Interviewer: The target is general odorant-binding protein 57c-like, from Myrmicinae: MKLKCYLKCFMVKSGIINENSNLDVEKVLRYLPYSIQESSRKILHQCKSIQSENTCDKAFQIAICYFKEQPDVCIIM

The starting nanobody, numbered sequentially along its chain, is: QVQLQESGGGLVQAGGSLRLSCAASRSVSGVFLVNWYRQPPGMQRELVATIFFGGLTRYADSVKGRFTISRDRARNTVYLQMNSLKPEDTGVYYCNALGFRRDSGDPFSYWGQGTQVTVSS

Predicted structure:
Amino acid sequence: MKLKCYLKCFMVKSGIINENSNLDVEKVLRYLPYSIQESSRKILHQCKSIQSENTCDKAFQIAICYFKEQPDVCIIM
Amino acid sequence: QVQLQESGGGLVQAGGSLRLSCAASRSVSGVFLVNWYRQPPGMQRELVATIFFGGLTRYADSVKGRFTISRDRARNTVYLQMNSLKPEDTGVYYCNALGFRRDSGDPFSYWGQGTQVTVSS
Repeated sequence: MKLKCYLKCFMVKSGIINENSNLDVEKVLRYLPYSIQESSRKILHQCKSIQSENTCDKAFQIAICYFKEQPDVCIIM
Repeated sequence: QVQLQESGGGLVQAGGSLRLSCAASRSVSGVFLVNWYRQPPGMQRELVATIFFGGLTRYADSVKGRFTISRDRARNTVYLQMNSLKPEDTGVYYCNALGFRRDSGDPFSYWGQGTQVTVSS
């Protein structure tokens, strides 16, 4: 619970999502290697459809959805 | 298993610089932030710097303008560049990677073993 809200906070500050945890697909793609951008666009549009009344959980579910479909992406490490 | 290893610590004169490295043994899926902490002698561990997915960085007030956190994705490594070092920066520096496992959603936290930084006057 606490970690999900921590994740949301930083996703908002990076511009990846807004305060309602609505995803900006094109902004996420700017952080990704060109070679996976088109496949990631498709995945992210699918993942952005996830709904939750809890915006921290919504941010978490979107992130997990993407990493499940694109397991080789390492953004930080 | 993923292991984090800090390096780059040592003895340096006040006003000097050091660059710490935090290397993962392999890339780690699901990491959304990496922290640097330090533990001064006889004190509790304190947060120094954070880097997040999307490139956002945050710093403790005591190190702003002097320390810079960065990443090298190709080498599975996060760095802490420490400039204008002061004796009060002395301590053991630890890196910490936080995330969620993609299959279960379970949170995870990996810690390095620490690297000693000693700043003499």

Designer: All structures and binding effects here are computed predictions, not measurements.

Interviewer: Would Phe53 to Met, in the binder's CDR2, be a gain or a loss for binding?

Designer: A large predicted gain. Phenylalanine rests against target Ile75, whereas methionine reaches target Ala63, Val73 and Cys74, and binder Gly54 gains a backbone hydrogen bond with Val73. A flexible chain may fit this nonpolar patch better than a rigid ring. This variant becomes the parent sequence.

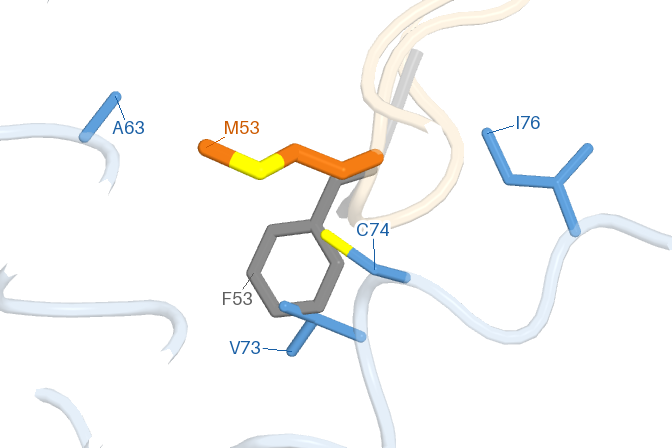
Phe53 to Met, with the old binder laid onto the new pose, the old side chain gray, the new orange, and target Ala63, Val73, Cys74 and Ile76 blue. Throughout, dashed lines are the polar contacts of just the one model drawn; the text counts only contacts that most of the models share.

Interviewer: Does Phe32 to Ile, in CDR1, gain or lose affinity against that parent?

Designer: It is predicted to lose a great deal. The ring touches target Leu7, Ala63, Ile64, Phe67 and Cys74. Isoleucine may cover that surface poorly here, but the variant has no reliable pose to confirm this.

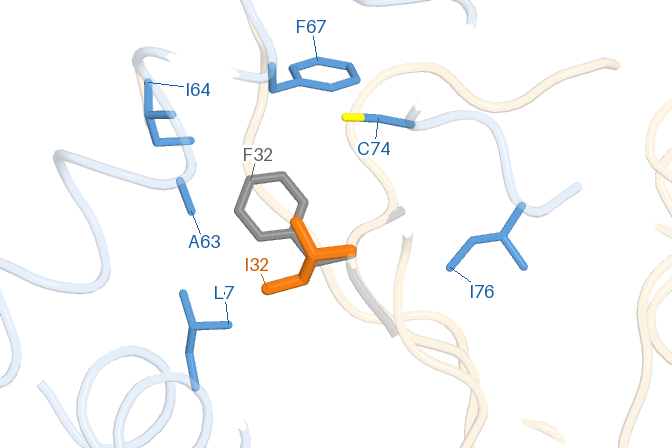
Phe32 to Ile, with target Leu7, Ala63, Ile64, Phe67, Cys74 and Ile76.

Interviewer: Where does a variant combining Val31 to Ile, Phe32 to Ile and Gly55 to Arg land?

Designer: Above the parent in predicted binding, so all three carry forward. The binder repositions, and Ile31 trades target Ile76 for Ile75 and Met77, making a backbone hydrogen bond with Ile75. Binder Ile32 retains target Leu7 and Phe67, while Arg55 in CDR2 reaches target Pro33, where glycine had no consistent partner. No single mutation can take the credit, but one that hurts alone can evidently belong to a favorable combination.

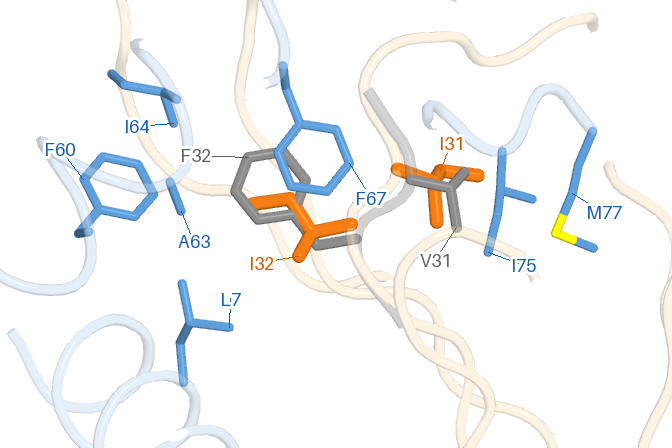
Phe32 to Ile and Val31 to Ile, with target residues including Leu7, Phe67, Ile75 and Met77.

Interviewer: Is Val34 to Tyr, in CDR1, predicted to improve on the new parent?

Designer: No, it is a big step backward. Valine touches target Ile75, while tyrosine finds no lasting partner. The binder moves, and its Cys22, Ala24 and Val28 lose target Met77, which meets binder Arg55 and Arg73 instead. The ring is probably too bulky here.

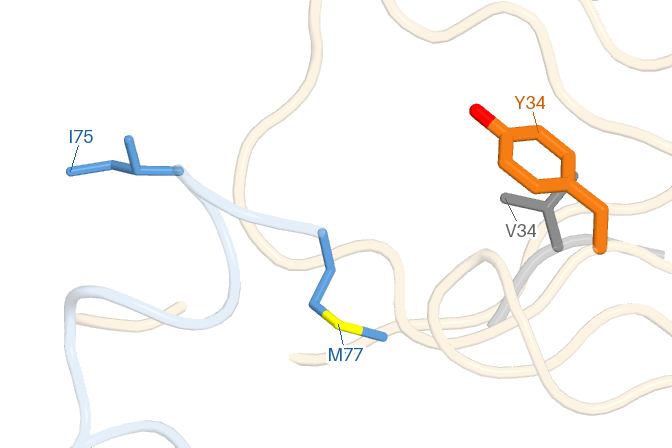
Val34 to Tyr, with target Ile75 and Met77.

Interviewer: Is the Ile32 to Asn variant a stronger binder?

Designer: No, it is modelled as much weaker. Asparagine leaves target Leu7 and Phe67 and hydrogen-bonds to the backbone of target Ile75, while binder Ile31 loses its own bond there. The amide may be competing with its neighbor and rearranging the loop.

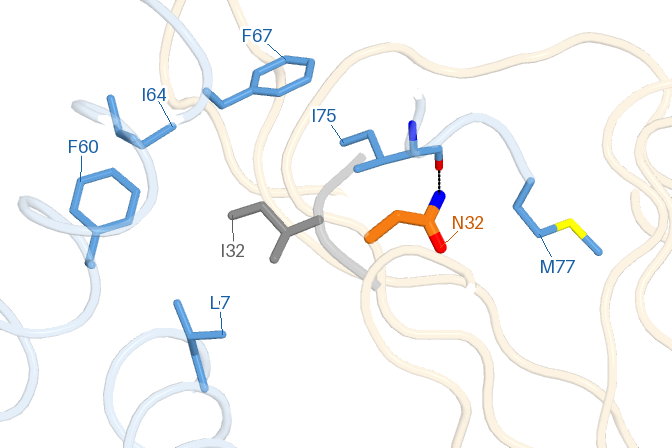
Ile32 to Asn, with target residues including Leu7, Phe67 and Ile75.

Interviewer: Would Ile32 to Glu be a gain or a loss?

Designer: Neither, by prediction, so the parent stays. Glutamate has no stable contact, and binder Val28 loses its bond to target Met77. In the altered pose, however, binder Ile31 takes up target Leu7, Ala63 and Ile64, which may compensate.

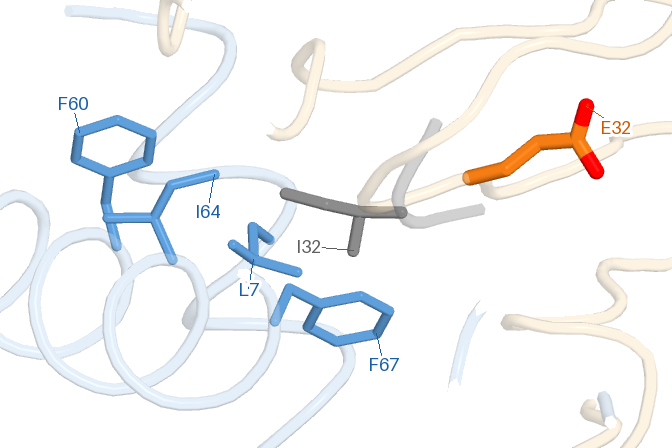
Ile32 to Glu, with target Leu7, Phe60, Ile64 and Phe67.

Interviewer: Explain whether Leu98 to Ile, in CDR3, gains or loses affinity.

Designer: It gains predicted affinity and joins the parent sequence. Leucine touches target Leu3 and Tyr6, and isoleucine only Tyr6, so local contacts don't explain it. The benefit may be indirect: binder Met53 gains target Val73 and binder Arg71 bonds to the backbone of target Asp72, although binder Arg102 loses its bond to target Lys68.

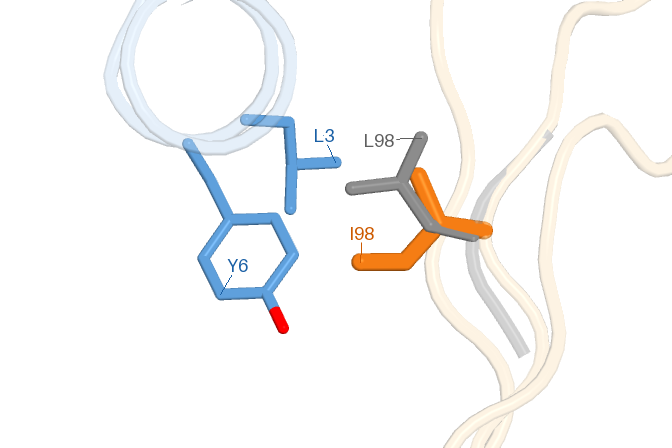
Leu98 to Ile, with target Leu3 and Tyr6.

Interviewer: Where does Ile32 to Leu land relative to this parent?

Designer: On par in the predictions, so isoleucine stays. Leucine keeps target Phe67 and exchanges target Leu7 for Phe60 and Ile64. That looks like an even trade of hydrophobic surface.

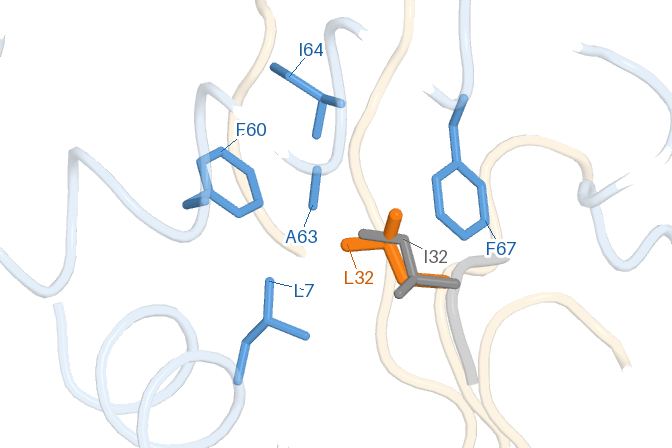
Ile32 to Leu, with target Leu7, Phe60, Ala63, Ile64 and Phe67.

Interviewer: Is the binder's Val28 to Thr, in CDR1, predicted to be an improvement?

Designer: No, a step backward. Its backbone hydrogen bond with target Met77 disappears, and binder Cys22, Ala24 and Ile31 lose that methionine too. Threonine has the same backbone and nearly the same shape, so its hydroxyl may change how the loop sits.

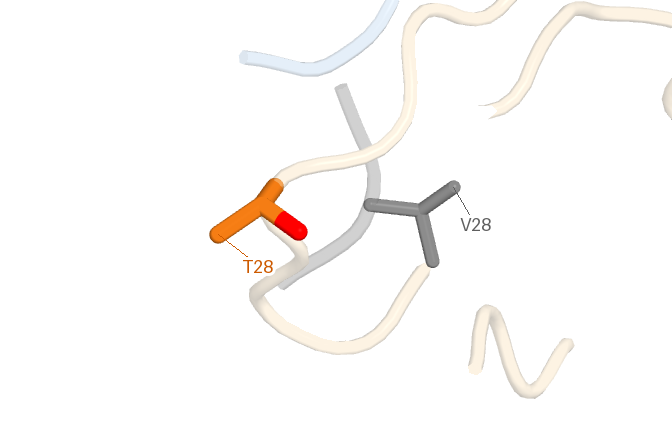
Binder Val28 to Thr, with the old binder laid onto the new pose and no target residue near enough to draw.

Interviewer: Is Leu33 to Gly, also in CDR1, a stronger binder?

Designer: No, it is expected to be far weaker. Leucine lies against the rings of target Tyr6 and Phe10. Glycine removes that side chain and may loosen the loop, though no dependable pose emerges.

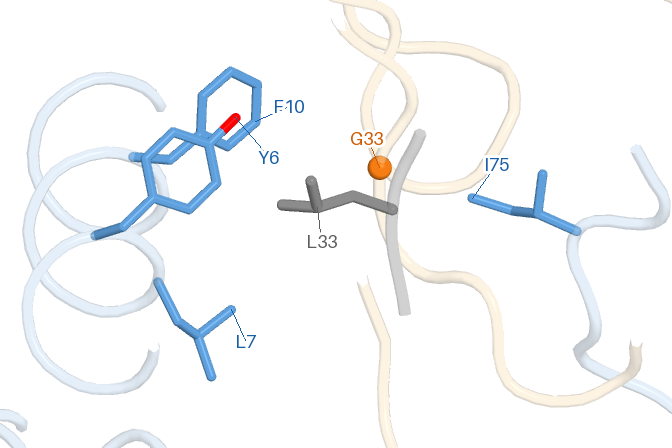
Leu33 to Gly, with target Tyr6, Leu7, Phe10 and Ile75.

Interviewer: Would Thr50 to Asp and Arg55 to Phe in CDR2, with Gly99 to Ser in CDR3, be a gain or a loss?

Designer: A predicted loss. Asp50 keeps target Phe10 and adds a hydrogen bond to target Tyr6. Phe55 meets target Val28, Tyr31, Leu32 and Val73 but gives up arginine's salt bridge to target Asp72, and Ser99 loses glycine's faint contact with target Phe60. The salt bridge may matter, but the pose also moves and the mutations can't be separated.

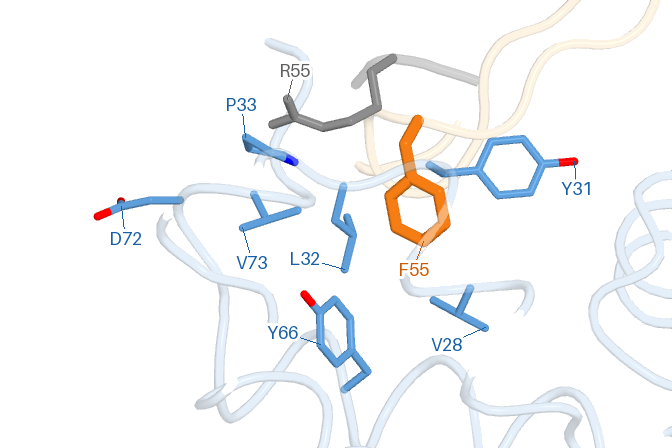
Arg55 to Phe, with target residues including Val28, Tyr31, Leu32, Asp72 and Val73.

Interviewer: Does Ile32 to Trp gain or lose affinity?

Designer: Its computed affinity falls sharply. Tryptophan keeps target Phe67 and swaps target Leu7 for Ala63 and Cys74, while binder Val34, Phe52 and Met53 lose contacts. The large ring may push these neighbors out of place.

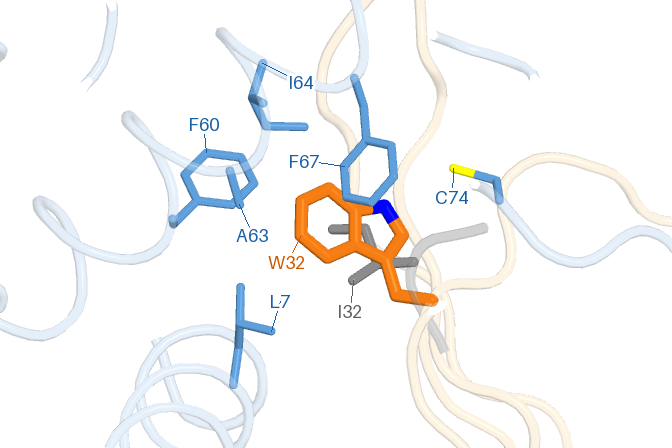
Ile32 to Trp, with target residues including Leu7, Ala63, Phe67 and Cys74.

Interviewer: Where does Ile31 to Leu land?

Designer: Far below the parent in predicted binding. Isoleucine nestles against target Ile75 and Met77 and bonds to the Ile75 backbone, whereas leucine only grazes target Phe67. Binder Val28 also loses its bond to Met77. Isoleucine, like the original valine, branches next to the backbone, which may help hold this loop in shape.

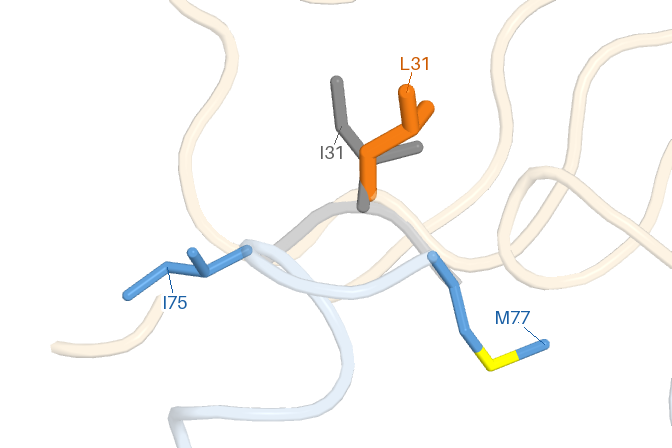
Ile31 to Leu, with target Ile75 and Met77.

Interviewer: Is Gly54 to Val, in CDR2, predicted to be an improvement?

Designer: No, roughly equal, so glycine stays. It only brushes target Val73 and Ile75, while valine settles against target Pro33 and Val73. Binder Met53 loses Val73, and binder Arg55 trades packing for hydrogen bonds to the target backbone, so the changes may cancel.

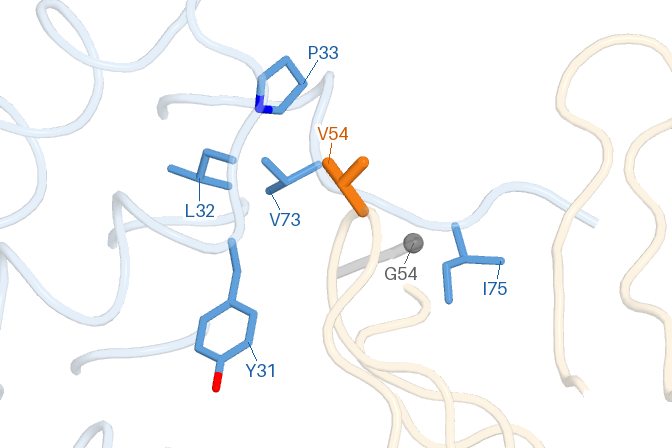
Gly54 to Val, with target Tyr31, Leu32, Pro33, Val73 and Ile75.

Interviewer: Is Leu56 to Thr, in the same loop, a stronger binder?

Designer: No, it is predicted to be much weaker. Leucine spans target Phe10 and Tyr31, but threonine reaches only Tyr31, and binder Phe52 and Met53 also lose contacts. It seems too short and polar to bridge those rings.

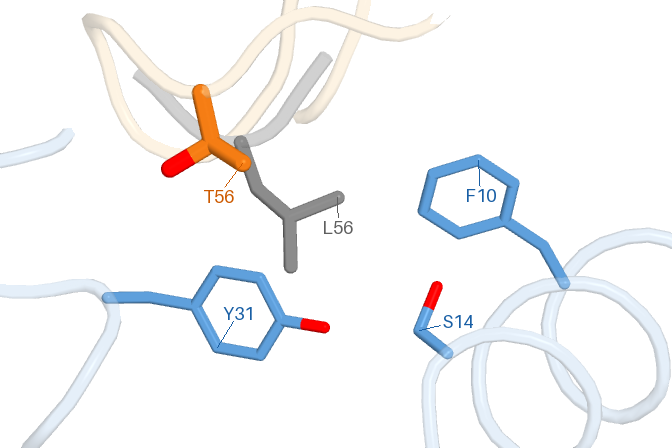
Leu56 to Thr, with target Phe10, Ser14 and Tyr31.

Interviewer: Would Leu33 to Ile, Gly99 to Asp and Pro107 to Asn together be a gain or a loss?

Designer: A large predicted loss. In the parent, Leu33 meets target Tyr6 and Phe10, Gly99 skims target Phe60, and Pro107 in CDR3 sits against target Leu3, Lys4 and Phe60. Polar groups may suit that largely nonpolar surface poorly, but with combined mutations and no trustworthy pose, the cause remains open.

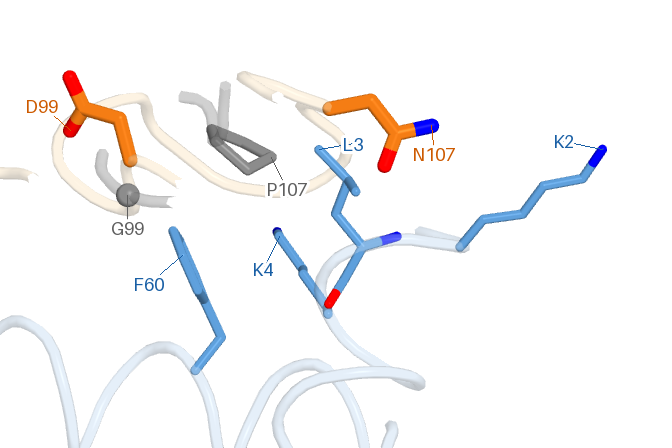
Pro107 to Asn and Gly99 to Asp, laid onto the parent's pose, with target Lys2, Leu3, Lys4 and Phe60.

Interviewer: Does Leu33 to Phe gain or lose affinity?

Designer: It loses heavily in the predictions. Phenylalanine keeps target Tyr6 and Phe10 and adds Leu7, but binder Ile32 loses Leu7, and binder Phe52 and Met53 lose target Phe67 and Val28, respectively. The extra bulk probably costs its neighbors more than it adds.

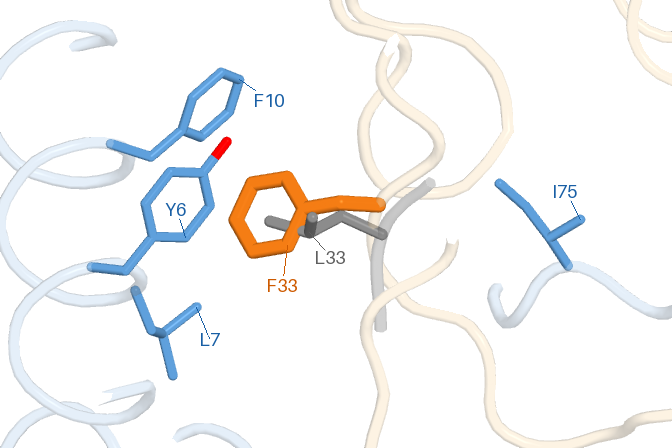
Leu33 to Phe, with target Tyr6, Leu7, Phe10 and Ile75.

Interviewer: Which design is best overall?

Designer: The one carrying Val31 to Ile, Phe32 to Ile, Phe53 to Met, Gly55 to Arg and Leu98 to Ile. It is predicted to bind far better than the start, with a confidently modelled interface. Its sequence is: QVQLQESGGGLVQAGGSLRLSCAASRSVSGIILVNWYRQPPGMQRELVATIFMGRLTRYADSVKGRFTISRDRARNTVYLQMNSLKPEDTGVYYCNAIGFRRDSGDPFSYWGQGTQVTVSS

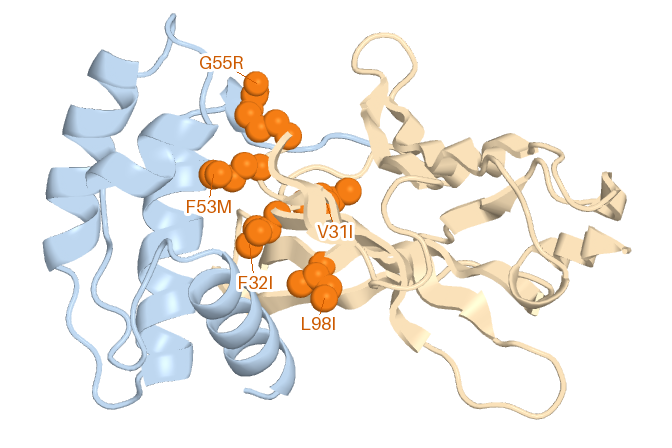
The whole final complex, with the target pale blue, the binder pale orange and the side chains that differ from the start as orange spheres.

Interviewer: What does this target want from a binder?

Designer: The predictions favor closely fitted hydrophobic side chains against its helices, plus backbone hydrogen bonds to its tail. Binder Val28 and Ile31 make those bonds to target Met77 and Ile75, with a compact Val34 alongside. Target Tyr6 and Phe10 suit medium aliphatic partners: leucine at binder positions 33 and 56, and isoleucine at 98. Position 53 favors flexible methionine over phenylalanine. Binder Arg55 offers a salt bridge to target Asp72, though its own contribution is never isolated.

With Ile31 and Arg55 present, binder position 32 accepts isoleucine or leucine, and even glutamate in a different pose, but not asparagine or tryptophan. The predictions also disfavor the aromatic replacements tried at 33 and 34, glycine at 33, leucine at 31, and threonine at 28 or 56. They favor side chains that fit without costing their neighbors their contacts.